# Redesigning a minibinder against a uracil-DNA glycosylase-like protein

A phenylalanine on a strand stands out at this site, where the other residues come from helices and loops and many are hydrophobic. The target is a uracil-DNA glycosylase-like domain-containing protein from Gammaproteobacteria, and the binder is a helical miniprotein of 67 residues. Every structure and outcome here is computed, and none rests on a binding measurement.

Target sequence: MSEVGFGCNRYRIAFYVENAPSYSQFANPKSLIALPTGAINEIGMQCGNGWRKQFNVFAKFIYALQPNVFDGREKETSWQLFRDKHLLQQDSHTALLFSPPNLSKKNVFHIIAGRSYAKKLLIKSLKNVQLVWLNNEFAFDIENKLIVCPFLDYRQLSNMKIAFLAQMCQQMLHSHSIDLKDFHLPDL

Starting binder: MLSKKTKEILIFVLQLLIIFLRYEIRELREEGKDGNPSARKEIERLEKEIRRLIRIIKEILKELKRQ

Structure prediction before any mutation:
């Protein structure tokens, strides 16, 4: 019904995680709320462990995307500056949602962080989605621009797996037609 | 005989698998250094698998062009 989380109302990239941080006005959000500048640092300091890592991984992922997938990263020279000045804020085109994906939004990459959370969502909210699993960690549904990846933690979603996730998005945009003479594997 | 749509999805899956295997090889090279026989053997196995997957993609593409 209503979306709950942090970010821009006109998001193009959404990560989905199960739980909101347990801190101040950021606990139990009732809608999608753009974060004010400084809130990411505050949440990371006050909620401890996983939240700083989640924001860092998200920003690193944005900076691994090619401009044709996501053009908002051009605002800053580094993922750290983007994290601090733009991520999940007004006009960022990013969202971190604690509610299920609204798959009617076809112009969004919907990225569920964690295999366990994805399985829960398939049972409760996404019953008609047929994910194609590449391995134990990554899955996709081309029509819905839906991806499952490891949880937003450097041990599970390493820098190299962040790069792979960005490549998945790139490949999903170019999946509509294949010609023998145009077949290419991306340079890595 | 697989449908055109099914063949296209299969090629997409195979492409993603190849990309993932390439990242896995890169990781092994950075961790293993040239002197680790276990890592070198695994890299060789993955490279062989990539070549097999590429051959499968090319065959499916030829079938798509004929149809």
């Amino acid at each position: 019904m209503s979306e709950v989380g942090f970010g821009c109302n006109r998001y193009r990239i959404a990560f989905y995680v199960e739980n909101a941080p347990s801190y101040s006005q950021f606990a139990n959000p009732k809608s999608l709320i753009a974060l004010p500048t400084g809130a990411i640092n505050e949440i990371g300091m006050q909620c401890g462990n996983g939240w700083r890592k989640q924001f860092n991984v998200f920003a690193k992922f944005i900076y691994a995307l090619q401009p044709n997938v996501f053009d908002g990263r051009e605002k800053e020279t580094s993922w750290q500056l983007f994290r601090d000045k733009h991520l999940l804020q007004q006009d960022s085109h990013t969202a971190l949602l604690f509610s299920p994906p609204n798959l009617s939004k076809k112009n969004v990459f919907h990225i569920i962080a964690g295999r366990s959370y994805a399985k829960k969502l398939l049972i409760k909210s996404l019953k008609n989605v047929q994910l194609v699993w590449l391995n134990n960690e990554f899955a996709f549904d081309i029509e819905n621009k839906l991806i499952v990846c490891p949880f937003l933690d450097y041990r599970q979603l390493s820098n190299m797996k962040i790069a792979f996730l960005a490549q998945m998005c790139q490949q999903m945009l170019h999946s509509h037609s294949i010609d023998l003479k145009d077949f290419h594997l991306p340079d890595l | 005989m697989l449908s055109k749509k099914t063949k296209e999805i299969l090629i997409f899956v195979l492409q993603l698998l190849i990309i993932f295997l390439r990242y896995e090889i890169r990781e092994l090279r950075e961790e293993g250094k040239d002197g680790n026989p276990s890592a070198r053997k695994e890299i060789e196995r993955l490279e062989k698998e990539i070549r097999r997957l590429i051959r499968i993609i090319k065959e499916i593409l030829k079938e798509l062009k004929r149809q």

Below, residues numbered up to 67 belong to the binder and higher numbers to the target. The binder's first helix makes most of the initial contacts: Phe12 and Leu16 lie against the target's strand residue, Phe140, while Ile19, Phe20 and Tyr23 gather around Phe164. Each round alters the best design so far and is compared with it.

Round 1. A change is made to the binder: E27R. The predicted outcome for binding is a large decline. Glu27, on the first helix, only grazes the target's Met160, and arginine finds no lasting partner. So faint a contact hardly explains the loss. The charge reversal may be responsible, perhaps because the target's Lys161 is nearby. Glu27 stays.

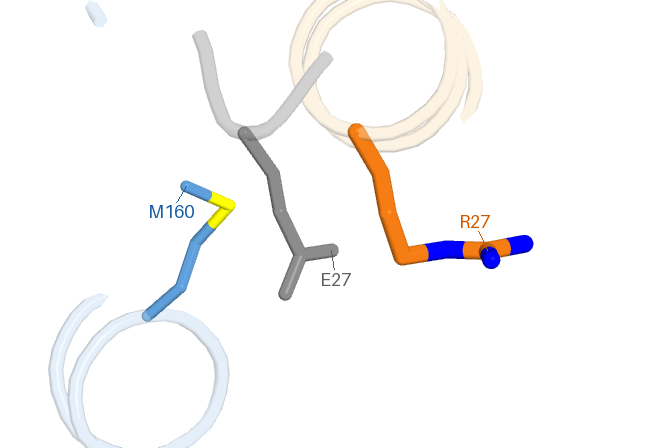
E27R beside target Met160, with the old side chain in gray, the new one in orange and target residues in blue. Each close-up shows one of several predicted models, with close polar atoms joined by dashes; some don't hold up in repeat predictions, and the text doesn't count them.

Round 2. The computed outcome of S38K for engagement of the target is an improvement. Neither serine nor lysine at this second-helix position keeps contact with the target, although elsewhere Phe20 now reaches Lys161. The benefit is presumably indirect, possibly because lysine favors a helix more than serine does. S38K is carried forward.

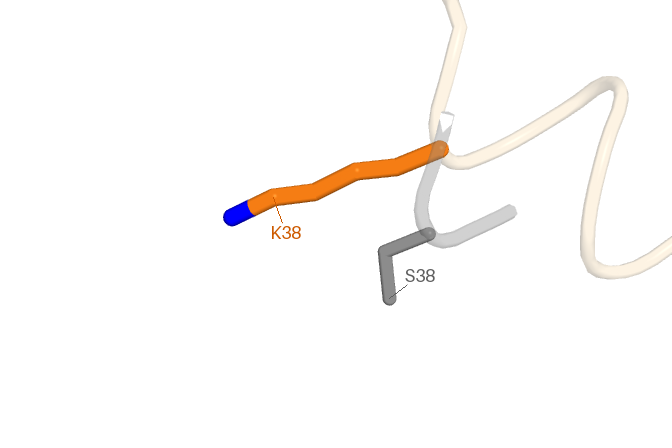
Close-up of S38K, with no target residue near enough to be drawn.

Round 3. When V13A is introduced into the best design so far, predicted binding is improved. Val13, on the first helix, rests against Leu134 and Phe140. Alanine keeps only Phe140, and Leu17 also loses Leu134. Lost contacts do not explain a gain, but a small, helix-friendly residue may sit more comfortably against the aromatic ring than branched valine. V13A is kept.

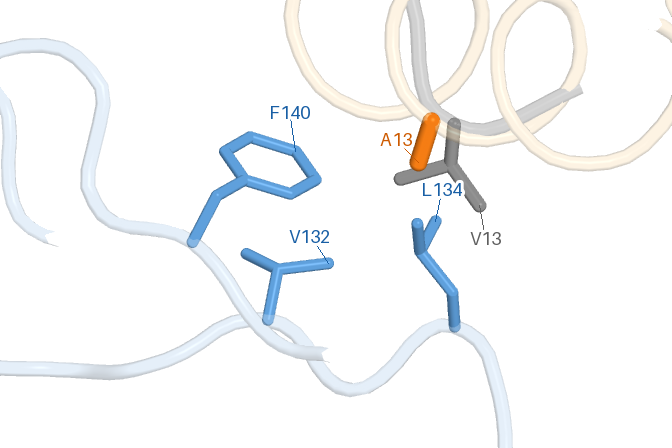
V13A with target Val132, Leu134 and Phe140.

Round 4. Two changes are made to the binder: K5G+L16A. The predicted outcome is a steep decline in binding. Glycine gives up Lys5's salt bridge to Glu143 and only brushes Ile142. Leu16 nestles among Leu134, Phe140, Met168 and Gln171, whereas alanine meets only Phe164. The binder shifts, pulling Phe12 off Phe140, Ile142 and Met172. Either change could contribute, and both are dropped.

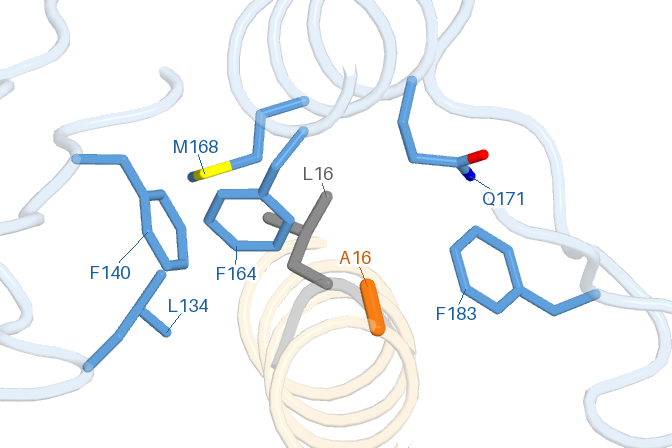
L16A with target Leu134, Phe140, Phe164, Met168, Gln171 and Phe183.

Round 5. The modelled outcome of L16I+I19Q for engagement of the target is a loss. Ile16 trades leucine's partners for Phe164, and polar Gln19 holds none of Ile19's contacts with Phe164, Gln167, Gln171 and Pro186. In the shifted pose, Phe12 leaves Phe140 and Ile142, and the Lys5 salt bridge breaks. A new hydrogen bond from Glu8 to the Ile178 backbone apparently cannot compensate. The pair is discarded.

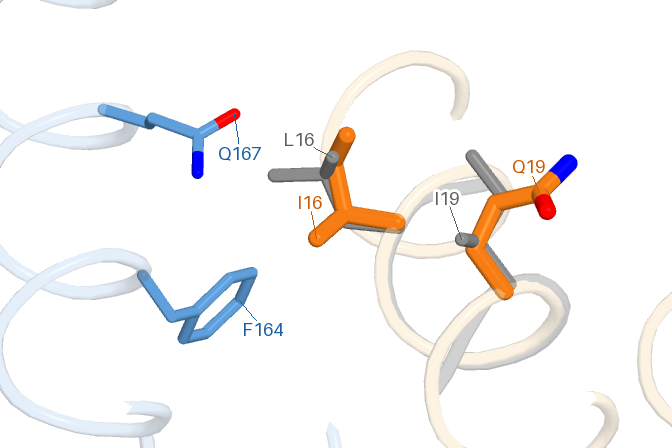
L16I+I19Q with target Phe164 and Gln167, the old binder laid onto the new pose.

Round 6. When L61I is introduced, predicted binding is essentially unchanged. Leu61 reaches from the second helix to the loop residues Leu180 and Phe183, and isoleucine keeps neither. Gln15 exchanges Phe183 for Leu180 and a hydrogen bond to the Ile178 backbone, while Ile18 and Ile19 lose Leu185 and Pro186. This end of the target seems to accept alternative arrangements. Leu61 remains.

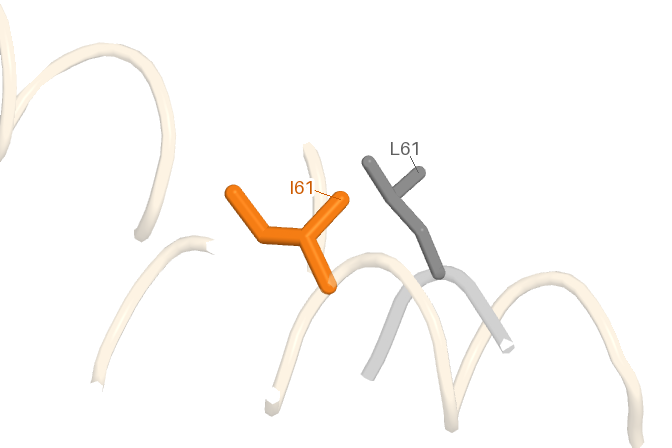
L61I with the old binder laid onto the new pose and no target residue close enough to be drawn.

Round 7. The binder receives two changes: L16W+I19M. The expected outcome for binding is a decline. Trp16 lies against Phe164 and Gln167 instead of leucine's partners, and Met19 has no stable contact. The binder slides much as in round 5, again losing the salt bridge and Phe12's hold on Phe140 and Ile142. Both new residues are hydrophobic, which suggests that shape matters too. Neither is kept.

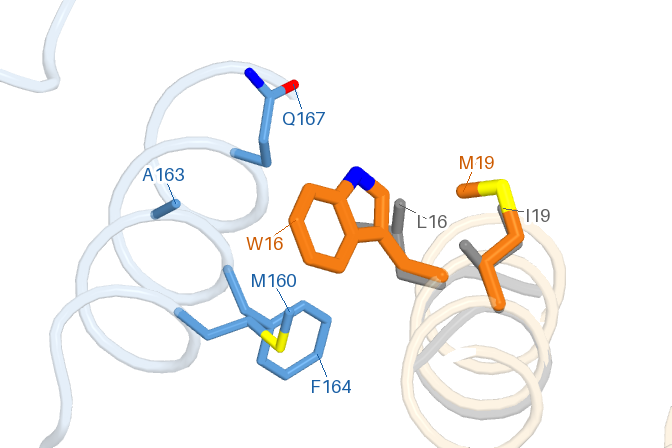
L16W+I19M with target Met160, Ala163, Phe164 and Gln167, the old binder laid onto the new pose.

Round 8. The computed outcome of F20Y for engagement of the target is no appreciable change. Tyrosine touches the same residues as phenylalanine: Phe138, Met160, Lys161 and Phe164. The shared ring probably does the work, with the added hydroxyl tolerated but forming no evident hydrogen bond to the target. The best design so far stands.

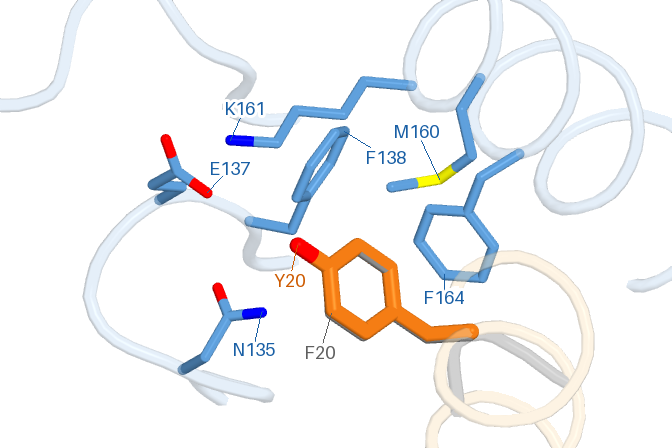
F20Y with target Phe138, Met160, Lys161 and Phe164.

Round 9. When F20Y+Y23A is introduced, modelled binding stays about the same. Tyr20 again preserves its predecessor's contacts. Tyr23 spans Met160, Ala163, Phe164 and Leu188, while alanine reaches only Met160, and Arg22 loses Leu188 as well. Since F20Y alone is neutral, the large ring at position 23 appears to offer little net benefit. The pair is not adopted.

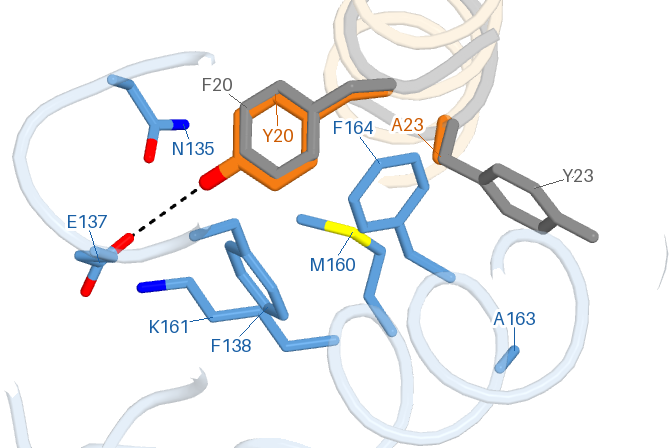
F20Y+Y23A with target Phe138, Met160, Lys161, Ala163 and Phe164.

Round 10. Two changes are made to the binder: F12M+L16I. The predicted outcome for binding is a large decline. Phe12 fits among Phe140, Ile142, Gln171, Met172 and Ser175, but methionine meets just Gln171 and Leu180. Ile16 lies on Phe164, Gln167 and Gln171 in a different pose. Both positions thus leave Phe140, and their shares of the loss cannot be separated. The changes are dropped.

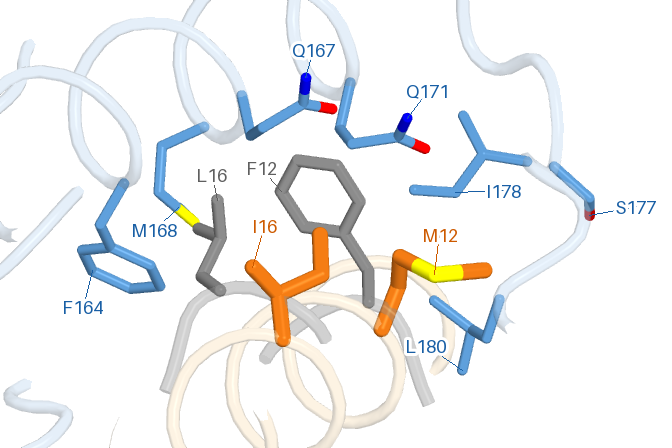
F12M+L16I with target Phe164, Gln167, Met168, Gln171 and Leu180.

Round 11. The modelled outcome of L16Y for engagement of the target is a large loss. The binder adopts a different pose, with tyrosine against Phe164, Gln167 and Phe183 and away from Leu134, Phe140, Met168 and Gln171. Here position 16 is changed alone. As smaller, differently branched and larger residues all accompany a displaced binder, this spot seems to need leucine's particular shape. Leu16 stays.

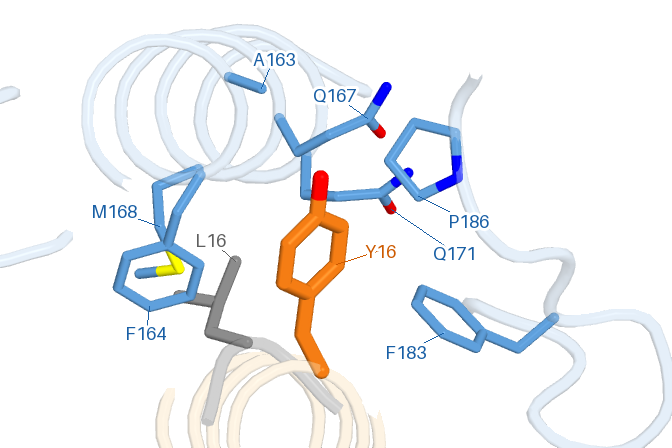
L16Y with target Phe164, Gln167, Met168, Gln171 and Phe183.

Round 12. When F20Y+Y23L is introduced, predicted binding is improved. Tyr20 keeps Phe138, Met160 and Phe164 but leaves Lys161. Leu23 keeps Met160, Ala163 and Phe164 but leaves Leu188. Elsewhere, Leu16 adds Phe164, Leu17 regains Leu134 and Glu24 reaches Met160. Comparison with rounds 8 and 9 credits Leu23, at least alongside Tyr20. It may cover this hydrophobic patch better than alanine while letting the helix settle more closely than tyrosine does. Both changes are carried forward.

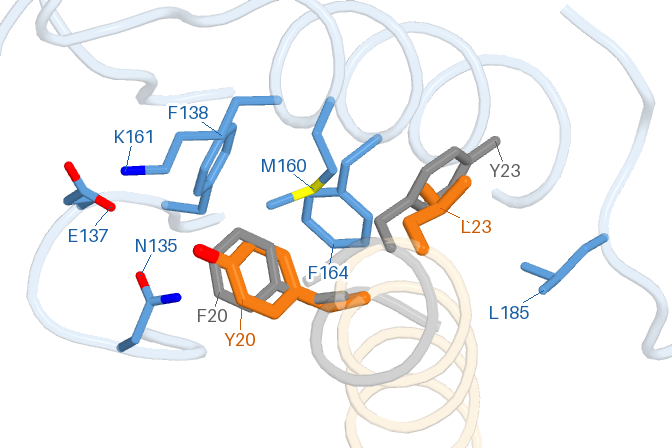
F20Y+Y23L with target Phe138, Met160, Lys161 and Phe164.

Round 13. A change is made to the binder: Q15R. Predicted binding hardly moves. Gln15 leans on Phe183, whereas arginine only skims Gln171, Ile178, Phe183 and Leu185. Either long polar side chain seems acceptable at this edge of the interface, where its tip can probably stay in water. Gln15 is retained.

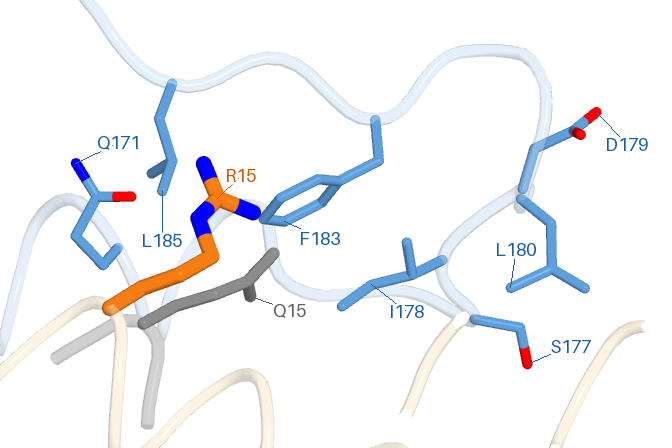
Q15R with target Gln171, Ile178, Phe183 and Leu185.

Round 14. The computed outcome of Q15R+L17Q for engagement of the target is no real change. Arg15 now rests on Phe183 and Leu185 and hydrogen-bonds to the His184 backbone. Gln17 keeps only a trace of Leu17's contact with Leu134. Small gains and losses may cancel, or both positions may simply matter little. The pair is set aside.

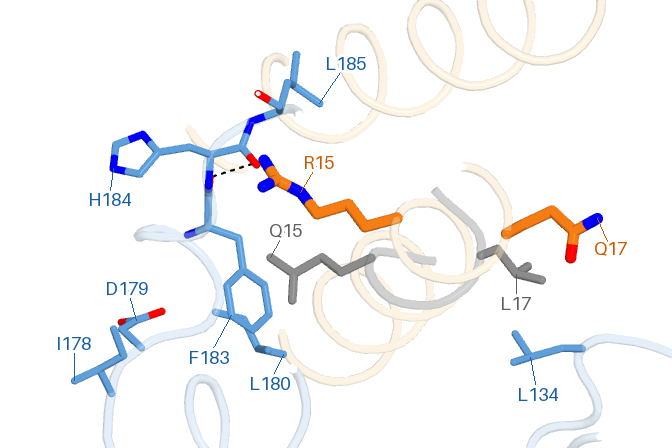
Q15R+L17Q with target Leu134, Phe183, His184 and Leu185.

Round 15. When R22A is introduced, binding is expected to remain much the same. The long side chain of Arg22 lies along Leu185, while alanine merely grazes Leu188. As in round 6, a contact with the target's C-terminal loop appears dispensable. Arg22 stays.

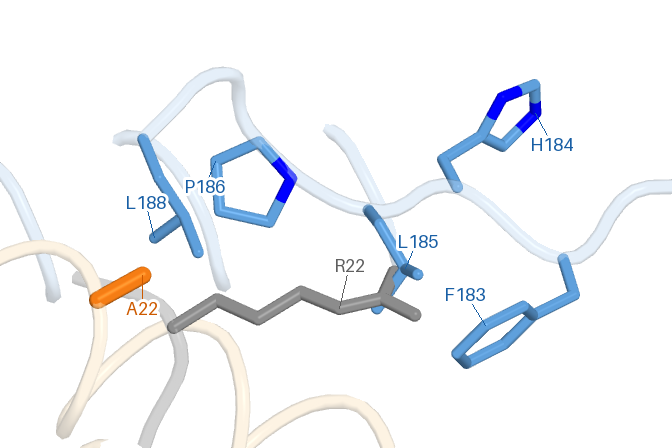
R22A with target Phe183, Leu185, Pro186 and Leu188.

Round 16. A change is made to the binder: E27D. The predicted outcome for binding is essentially no change. Aspartate settles against Met160, which glutamate only grazes. Taken with round 1, this suggests that charge matters more than length here: both acids serve, while arginine is costly. Glu27 is retained.

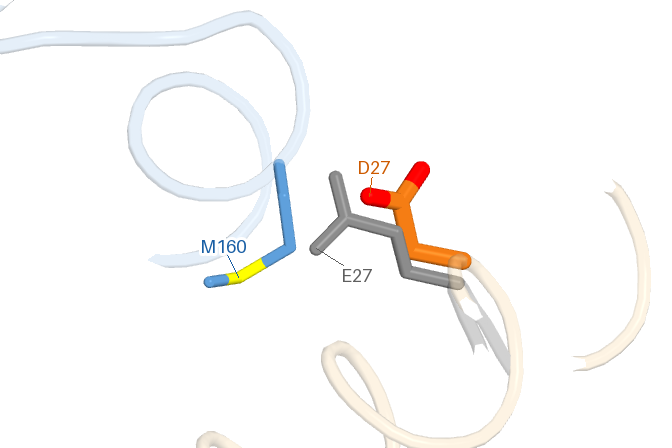
E27D with target Met160.

Round 17. The modelled outcome of L16K+L23H for engagement of the target is a loss. In a different pose, Lys16 touches Phe164 and Gln167, abandoning Leu134, Phe140, Met168 and Gln171. His23 keeps Met160 but loses Ala163 and Phe164. Burying lysine's charge in leucine's place would probably be costly, though histidine may share the blame. Both changes are dropped.

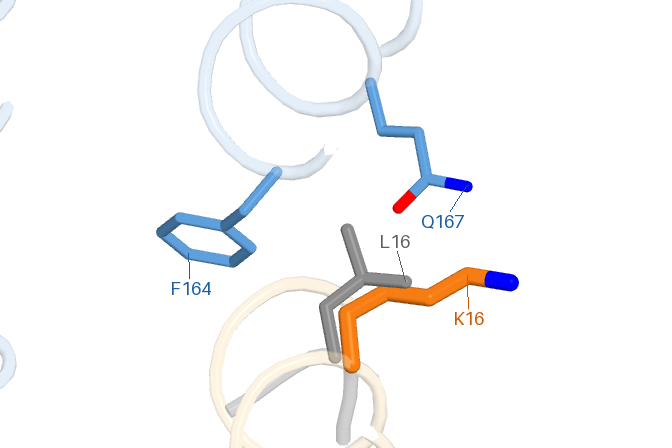
L16K with target Phe164 and Gln167, the old binder laid onto the new pose.

The best design overall comes from round 12 and carries V13A+F20Y+Y23L+S38K. Its interface is modelled with confidence, and it is predicted to bind far better than the starting binder.

Final binder: MLSKKTKEILIFALQLLIIYLRLEIRELREEGKDGNPKARKEIERLEKEIRRLIRIIKEILKELKRQ

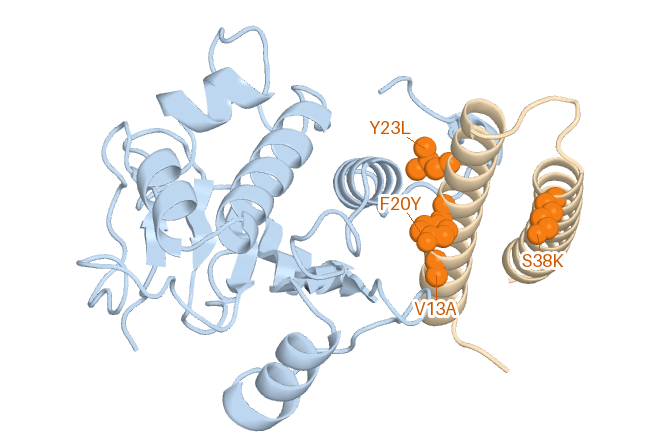
The final complex, with the target in pale blue, the binder in pale orange and the side chains that differ from the start as orange spheres.

For this target, the predictions favor one helix laying well-fitted hydrophobic side chains across Phe140 and Phe164. The clearest preference is for leucine at binder position 16, among Leu134, Phe140, Phe164, Met168 and Gln171. Phe12, Ile19 and the Lys5 salt bridge to Glu143 also look worth preserving, although each is only ever changed together with Leu16.

Around this core, the predictions favor a small residue at 13 against Phe140, either aromatic ring tried at 20 beside Phe138, and leucine at 23 over Met160, Ala163 and Phe164. An acidic residue suits position 27, and lysine at 38 seems to help from outside the interface. Positions 15, 17, 22 and 61 tolerate the changes tried without predicted gain. The main things to avoid are arginine at 27 and replacements for Leu16, which consistently come with a displaced binder and weaker predicted binding.